Side-chain requirements for a minibinder against ZapA

The target is the cell division protein ZapA from Pseudomonadota.

Target sequence: MKENRDGVTVTILGKEFMVACPEDERAALVAAAGYLDKKMREIQSTGKVIGTERTAVMAALNIAHELLDLRQRGGMAVDTVQKIKFLQTKIDAALRWDAQTRQ

Starting minibinder sequence: SSPLKRFYRALEMAESEEQGVLIAILFLTRALLNGGSPAEILVFLAMIQAFVGGEEGYDEAIEALEDTKKDYPDVADDIQKLIEFVKKMKEEAS

Predicted starting complex, target first:
Amino acid sequence: MKENRDGVTVTILGKEFMVACPEDERAALVAAAGYLDKKMREIQSTGKVIGTERTAVMAALNIAHELLDLRQRGGMAVDTVQKIKFLQTKIDAALRWDAQTRQ
Amino acid sequence: SSPLKRFYRALEMAESEEQGVLIAILFLTRALLNGGSPAEILVFLAMIQAFVGGEEGYDEAIEALEDTKKDYPDVADDIQKLIEFVKKMKEEAS
């Protein structure tokens, strides 16, 4: 009767992934996957980005940008915010370089 | 158990670099939506940089992970495993 409790299957752009998690984390991961999938579909609809990996990275940067303001208001240290923003800049640059090279 | 341990396990089971980066993005999204710790956010962003940043990306990710490990000793062992994972990625890419 018991189903597999070792993980949860999430779907992103039609691809399924098994992600290890405890049962009490399944709902959070499924919700995050749905949120991510929605953002990726919005980016995909623009026609400006090709490929699942590139679409997912861009979605992650957009999600982080939208939610970082809320985390700053919640008392996140200024130094930590600066480190986060620095990494976002590096990832964005890597994404733009790859697009230029592949043209 | 910690989200960093779960992340490491998920990466170990990943069948490709594409799946690995998607896992990192999924865990980042969960952390941002559900009040994940600053250490988690920094780690997941560093791992994304490792996957997408080319040769310089590995070194930049390792530097960010080492810095985060110093600041968050309660998860340092988990972060150390991720540092070793990135070093292995770098070795295999050369």

All structures and outcomes described here are computational predictions, and none has been tested in the laboratory.

The first mutant, Leu42Trp in helix 3 of the binder, ranks far worse than the starting design. Leu42 lies against target Thr80, Lys83 and Ile84, and the indole may be too bulky for that space. The mutant cannot be placed reliably on ZapA, so this remains an inference. The starting design stays the parent, the best design so far and the basis for the next mutant.

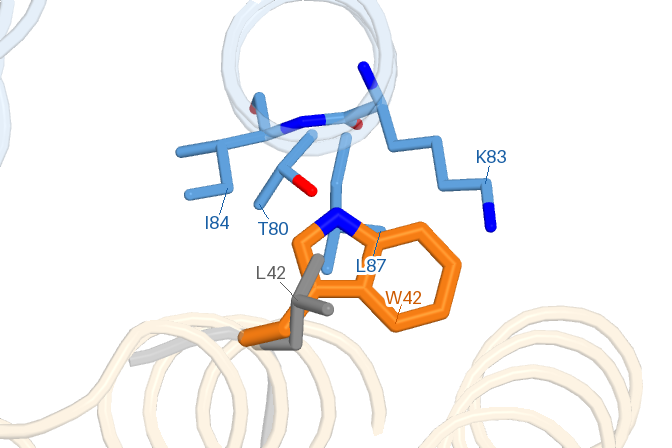
Binder mutation Leu42Trp, with the old side chain in gray, the new one in orange and target Thr80, Lys83, Ile84 and Leu87 in blue. In every panel, a dashed line is a polar contact in that particular model; a bond that most other predictions lack is treated as absent in the text.

With Ile25Phe, in helix 2, predicted affinity decreases sharply. The isoleucine occupies a nonpolar patch formed by target Leu36, Ala56, Val57 and Ala60. No dependable complex emerges for the mutant, but a rigid aromatic ring plausibly fits poorly where small alanines let the helices approach closely.

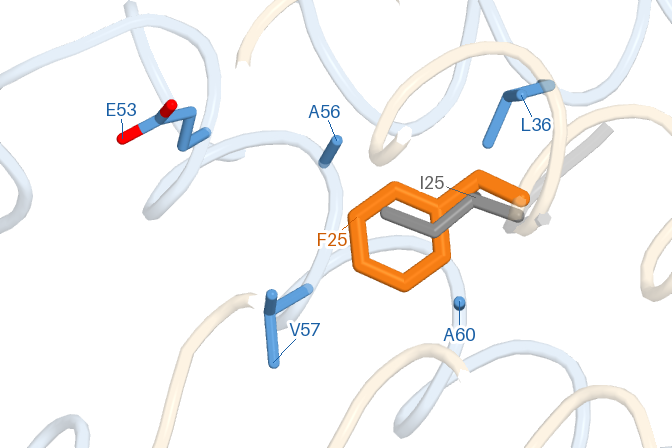
Ile25Phe beside target Leu36, Ala56, Val57 and Ala60.

Leu26Met in helix 2 and Ile41Ser in helix 3 are together predicted to impair binding severely. In the parent, Leu26 touches target Leu29, Ala32 and Ala33, while Ile41 meets target Ile84. Either a more flexible chain or a small polar one could loosen this packing, but the mutant's position on ZapA is uncertain and the two effects cannot be separated.

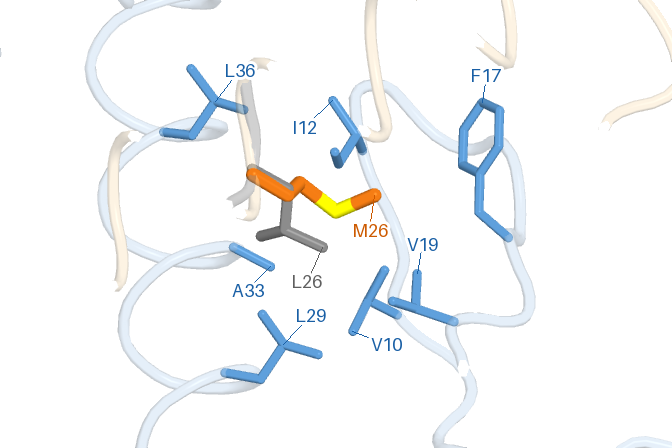
Leu26Met among target Val10, Val19, Leu29 and Ala33.

Arg6Ser, in helix 1, ranks far better and becomes the parent. The arginine lies against target Pro22 and forms a salt bridge with target Glu25, whereas the serine touches target Cys21 and hydrogen-bonds to the same glutamate. Binder Arg30 also loses its salt bridge to Glu25, but binder Phe27 and Thr29 gain contacts with target Leu29 and Tyr35, respectively. The shorter side chain may let the binder settle closer, outweighing the lost charge pairs.

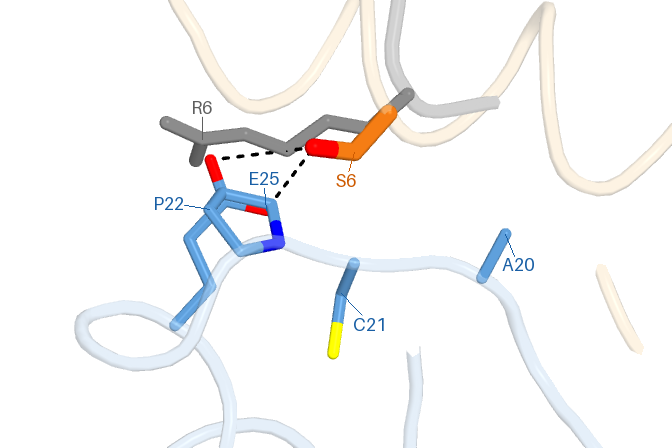
Arg6Ser near target Cys21, Pro22 and Glu25.

The modelled interaction gets stronger with Leu26Ile, which is carried forward. In the current parent, this helix 2 leucine reaches target Val10, Val19, Leu29, Ala32 and Ala33, of which isoleucine keeps only Ala33. Binder Glu18 gains target Thr52, while binder Phe27 loses target Val19. These contacts do not explain the improvement.

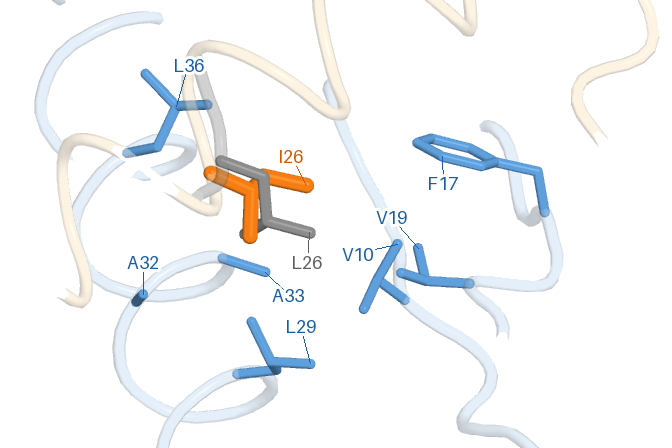
Leu26Ile with target Val10, Val19, Leu29, Ala32 and Ala33.

Val21Leu, in helix 2, leaves the ranking about the same and is not retained. Both side chains rest against target Glu53, and the longer leucine also reaches target Val57. There seems to be room for the extra carbon but little to gain from it.

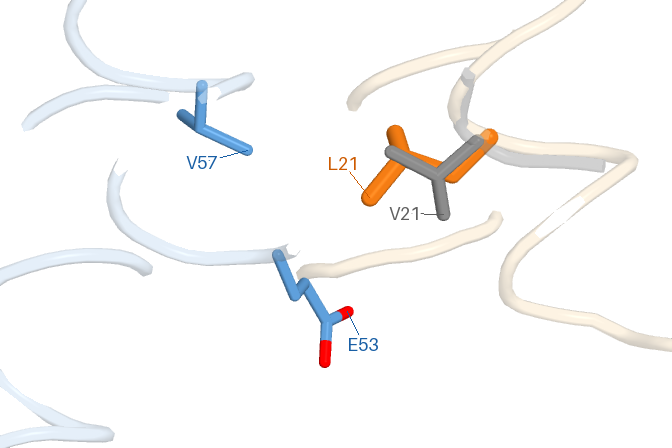
Val21Leu next to target Glu53 and Val57.

Predicted affinity decreases with Thr29Leu, further along helix 2. The threonine contacts target Ala32, Tyr35 and Ile63, while leucine keeps Ile63 and exchanges the others for target Leu36. Binder Ile41 gains target Leu68, but binder Leu32 loses target Ile63. The larger side chain may disturb its neighbours enough to outweigh its greater hydrophobicity.

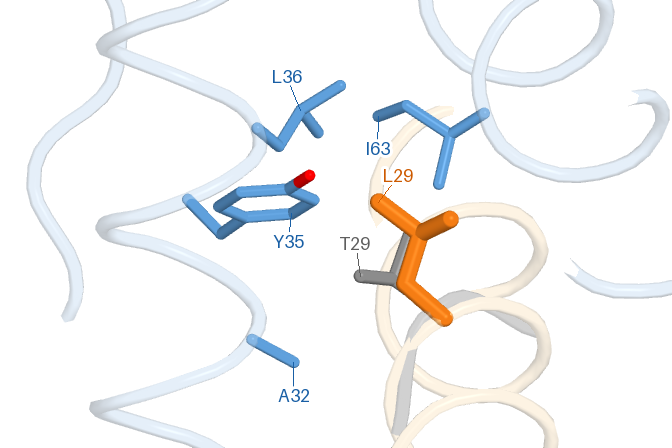
Thr29Leu among target Ala32, Tyr35, Leu36 and Ile63.

Ala10Ser in helix 1, combined with Pro38Glu in helix 3, is predicted to improve binding, and both mutations join the parent. Ala10 only grazes target Val19 and Ala20, whereas serine packs against the valine and hydrogen-bonds to the alanine's backbone. Pro38 makes marginal contact with target Arg71 and Thr80, whereas glutamate lies against target Met76 and Thr80. Binder Ser6, Met13 and Ile26 also pick up target Cys21, Met18 and Ile12, respectively. Closer contact at either site could account for the gain, so neither mutation can be credited alone.

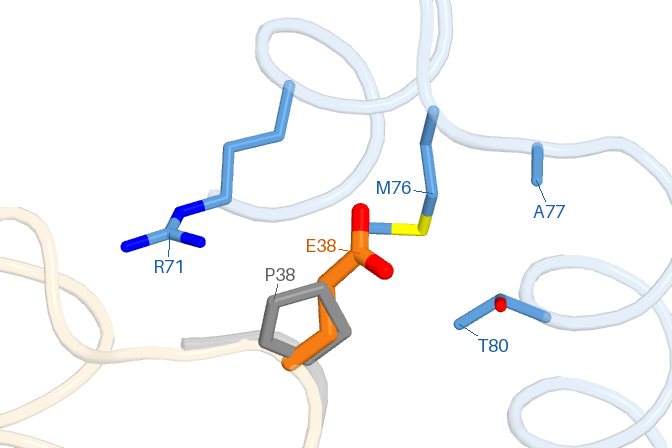
Pro38Glu near target Arg71, Met76 and Thr80.

Gly35Gln, in the loop between helices 2 and 3, has little effect on predicted affinity, and the parent keeps its glycine. Both residues merely brush target Arg71, so the added amide appears to find no useful partner.

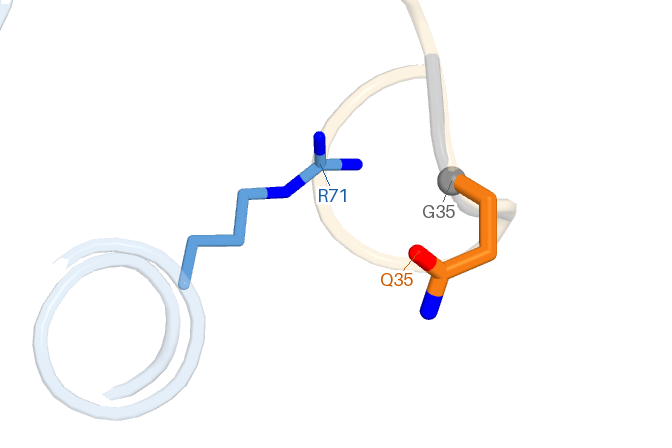
Gly35Gln beside target Arg71.

Ser6Arg, which restores the starting residue, ranks worse than the parent. Contact shifts from target Cys21 back to Pro22, and binder Arg6 and Arg30 both regain salt bridges with target Glu25. Meanwhile, binder Met13 loses target Ala20, and Arg30 loses target Ala28. The exchange favors serine in both directions, suggesting that close seating of helix 1 matters more here than charge pairing.

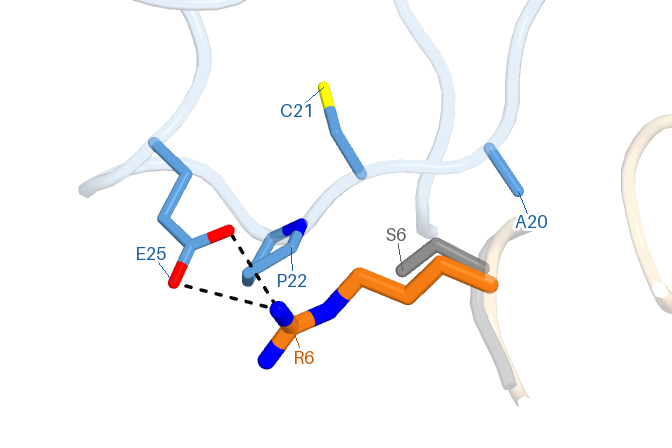
Ser6Arg with target Ala20, Cys21, Pro22 and Glu25.

The modelled interaction is essentially unchanged by Ser2Ile, in the binder's N-terminal loop, and the mutation is set aside. The serine hardly reaches target Glu25, while isoleucine rests on target Pro22. Binder Arg30 gains a salt bridge to Glu25, but binder Ser6 loses its hydrogen bond there and Met13 loses target Ala20. These changes may cancel out.

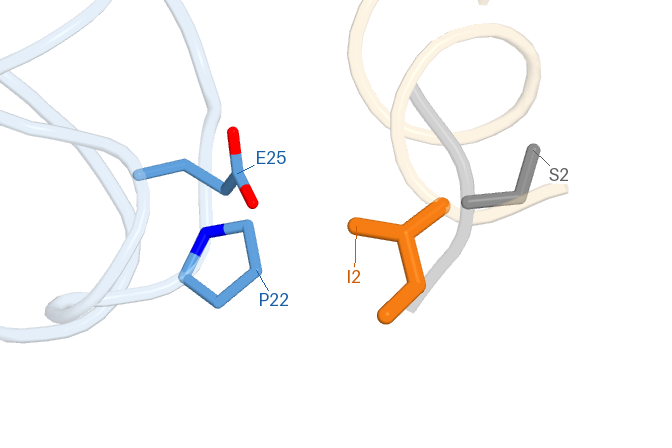
Ser2Ile near target Pro22 and Glu25.

Leu42Glu makes the modelled interaction much weaker. The glutamate forms a salt bridge with target Lys83 but gives up the leucine's packing against target Ile84. Although binder Glu38 gains a hydrogen bond to target Thr80, binder Leu32 loses target Ile63 and Leu68. The new polar contacts apparently cannot replace a well-fitted nonpolar side chain at this point on helix 3.

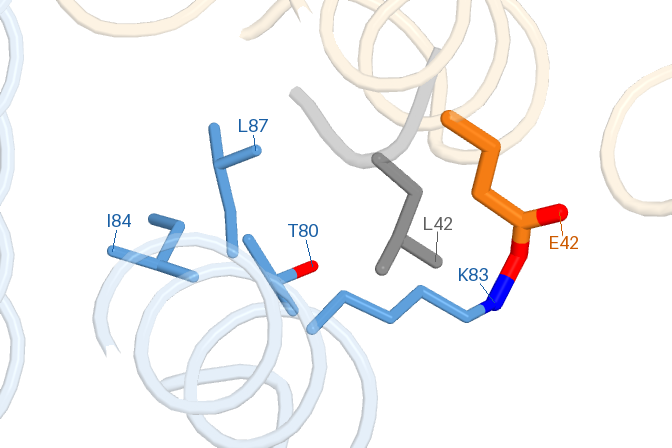
Leu42Glu facing target Thr80, Lys83, Ile84 and Leu87.

Val21Leu, now made in the parent carrying Ser10 and Glu38, again ranks about level and is not kept. Leucine adds target Val57 to the existing contact with target Glu53, but binder Ile25 loses Val57 in turn, so the packing may simply pass from one residue to another.

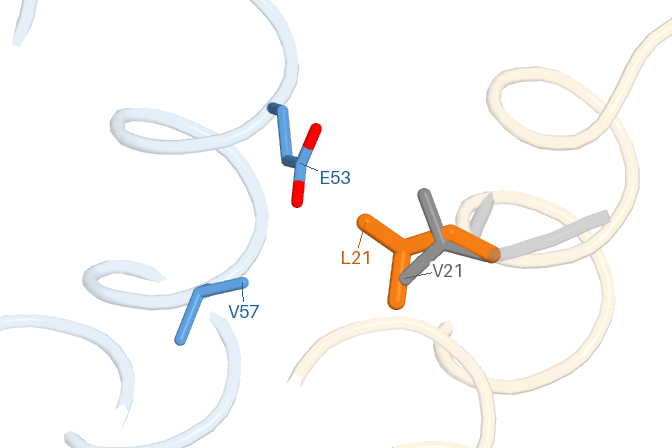
Val21Leu alongside target Glu53 and Val57.

Leu42Tyr is predicted to impair binding. Tyrosine preserves the contacts with target Lys83 and Ile84 and adds target Leu87, while binder Met13 loses target Ala20. That loss also occurs in neutral mutants, so the contacts offer no clear explanation. Taken with tryptophan and glutamate, the result suggests that this site prefers an aliphatic residue of moderate size.

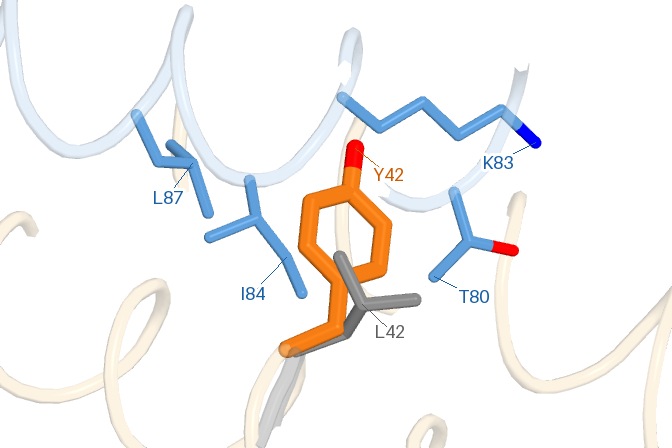
Leu42Tyr against target Lys83, Ile84 and Leu87.

With Ile23Lys, in helix 2, predicted affinity holds steady and the parent is unchanged. Like isoleucine, the lysine lies against target Phe17, and it adds a hydrogen bond to the backbone of target Met18. Any benefit may be offset nearby, where binder Ser10, Gln19 and Leu22 lose target Val19, Phe17 and Ile12, respectively.

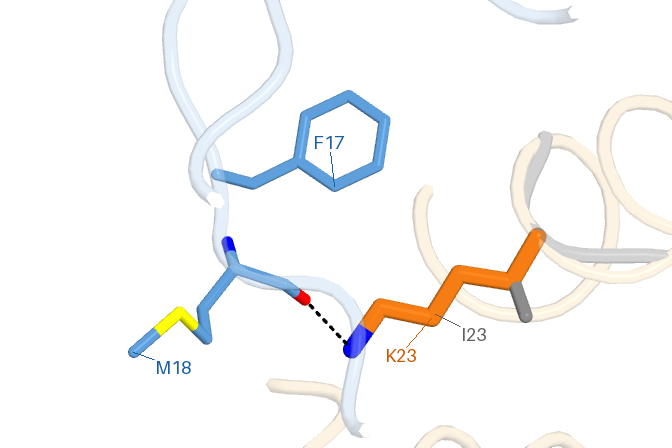
Ile23Lys beside target Phe17 and Met18.

The Thr29Trp mutant ranks far worse. Tryptophan keeps target Tyr35 and Ile63, loses Ala32, and spreads across target Leu36, Lys39, Ala59 and Ala60. Despite some gains elsewhere, binder Ser6 loses both target Cys21 and its hydrogen bond to target Glu25, and binder Ile26 loses target Ile12. The ring may wedge the binder out of position, consistent with the milder penalty for the smaller leucine.

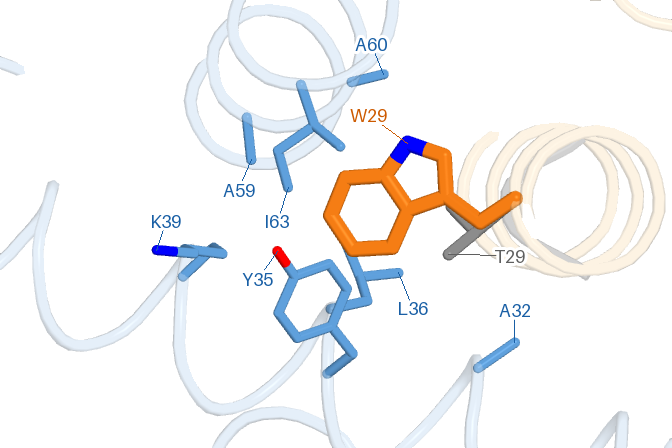
Thr29Trp among target Tyr35, Leu36, Lys39, Ala59, Ala60 and Ile63.

When Ile25Gln in helix 2 is paired with Leu45Phe in helix 3, predicted affinity decreases steeply. The glutamine hydrogen-bonds to the backbone of target Ala56 and still touches target Ala60, but lacks the isoleucine's contacts with target Leu36 and Val57. The phenylalanine keeps target Ile84 and Leu87 and trades Ile91 for target Ala64 and Gln88. A polar amide in a nonpolar patch, an oversized ring, or both could be responsible.

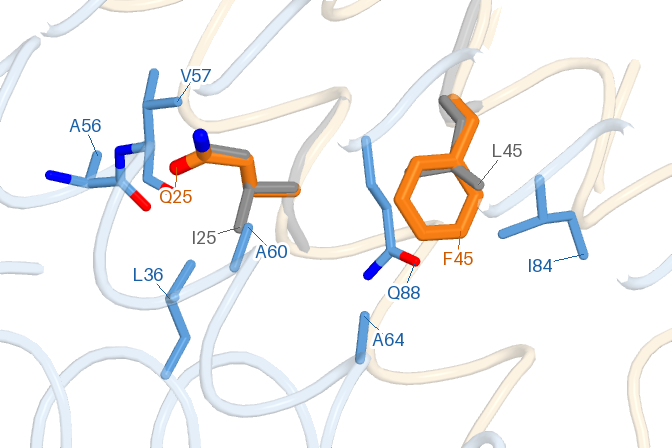
Ile25Gln and Leu45Phe with target Leu36, Ala56, Val57, Ala64, Ile84 and Gln88.

Met13Arg, in helix 1, makes no appreciable difference to the ranking and is not adopted. Methionine lies against target Met18 and Ala20, whereas arginine only skims target Asp6 and Ala20. The methionine's packing therefore seems to contribute little.

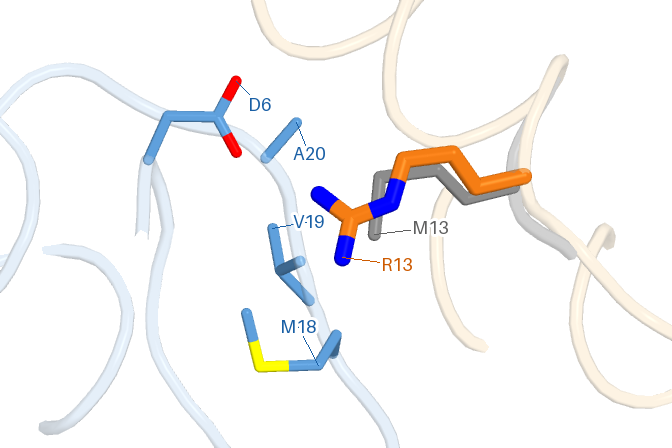
Met13Arg near target Asp6, Met18 and Ala20.

The best design overall carries Arg6Ser, Ala10Ser, Leu26Ile and Pro38Glu. It ranks far better than the starting design, and its interface is predicted with confidence.

Final minibinder sequence: SSPLKSFYRSLEMAESEEQGVLIAIIFLTRALLNGGSEAEILVFLAMIQAFVGGEEGYDEAIEALEDTKKDYPDVADDIQKLIEFVKKMKEEAS

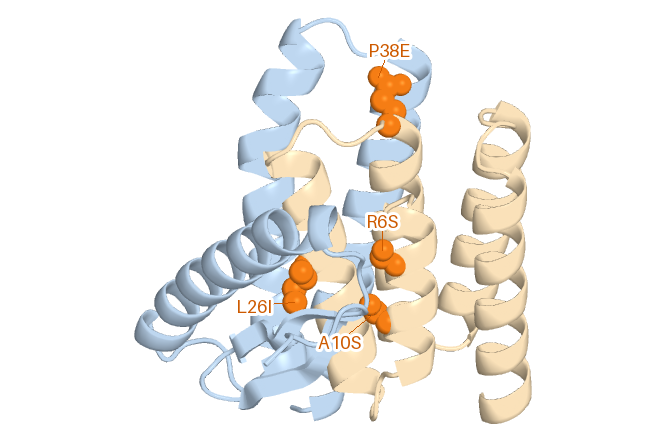
The final complex, with ZapA in pale blue, the binder in pale orange and the side chains that differ from the start as orange spheres.

Against ZapA, the predictions favor a largely aliphatic interface carried by binder helices 2 and 3. Ile25 fills the patch at target Leu36, Ala56, Val57 and Ala60, and Leu32 covers target Ile63, Ala64, Leu67 and Leu68. Binder Ile41, Leu42 and Leu45 converge on target Ile84, while binder Leu22, Ile26 and Phe27 engage the target strands around Ile12, Phe17 and Val19. Single mutations support isoleucine over phenylalanine at binder position 25, isoleucine over leucine at 26, a compact threonine at 29 and leucine at 42. Positions 41 and 45 change only in double mutants, and 22, 27 and 32 are never varied, so their needs are less certain.

Around this core, the predictions favor serine over arginine at binder position 6, where it hydrogen-bonds to target Glu25. Binder Ser10 and Glu38 are supported as a pair. In helix 4, Glu60 pairs with target Lys90, and Asp67 and Asp71 with target Lys83, although no mutation tests these salt bridges. Binder positions 2, 13, 21, 23 and 35 tolerate the substitutions tried without gaining from them. The changes to avoid are aromatic bulk at positions 25, 29 and 42, even a moderate enlargement to leucine at 29, and salt bridges that come at the expense of close packing, as with arginine at 6 or glutamate at 42.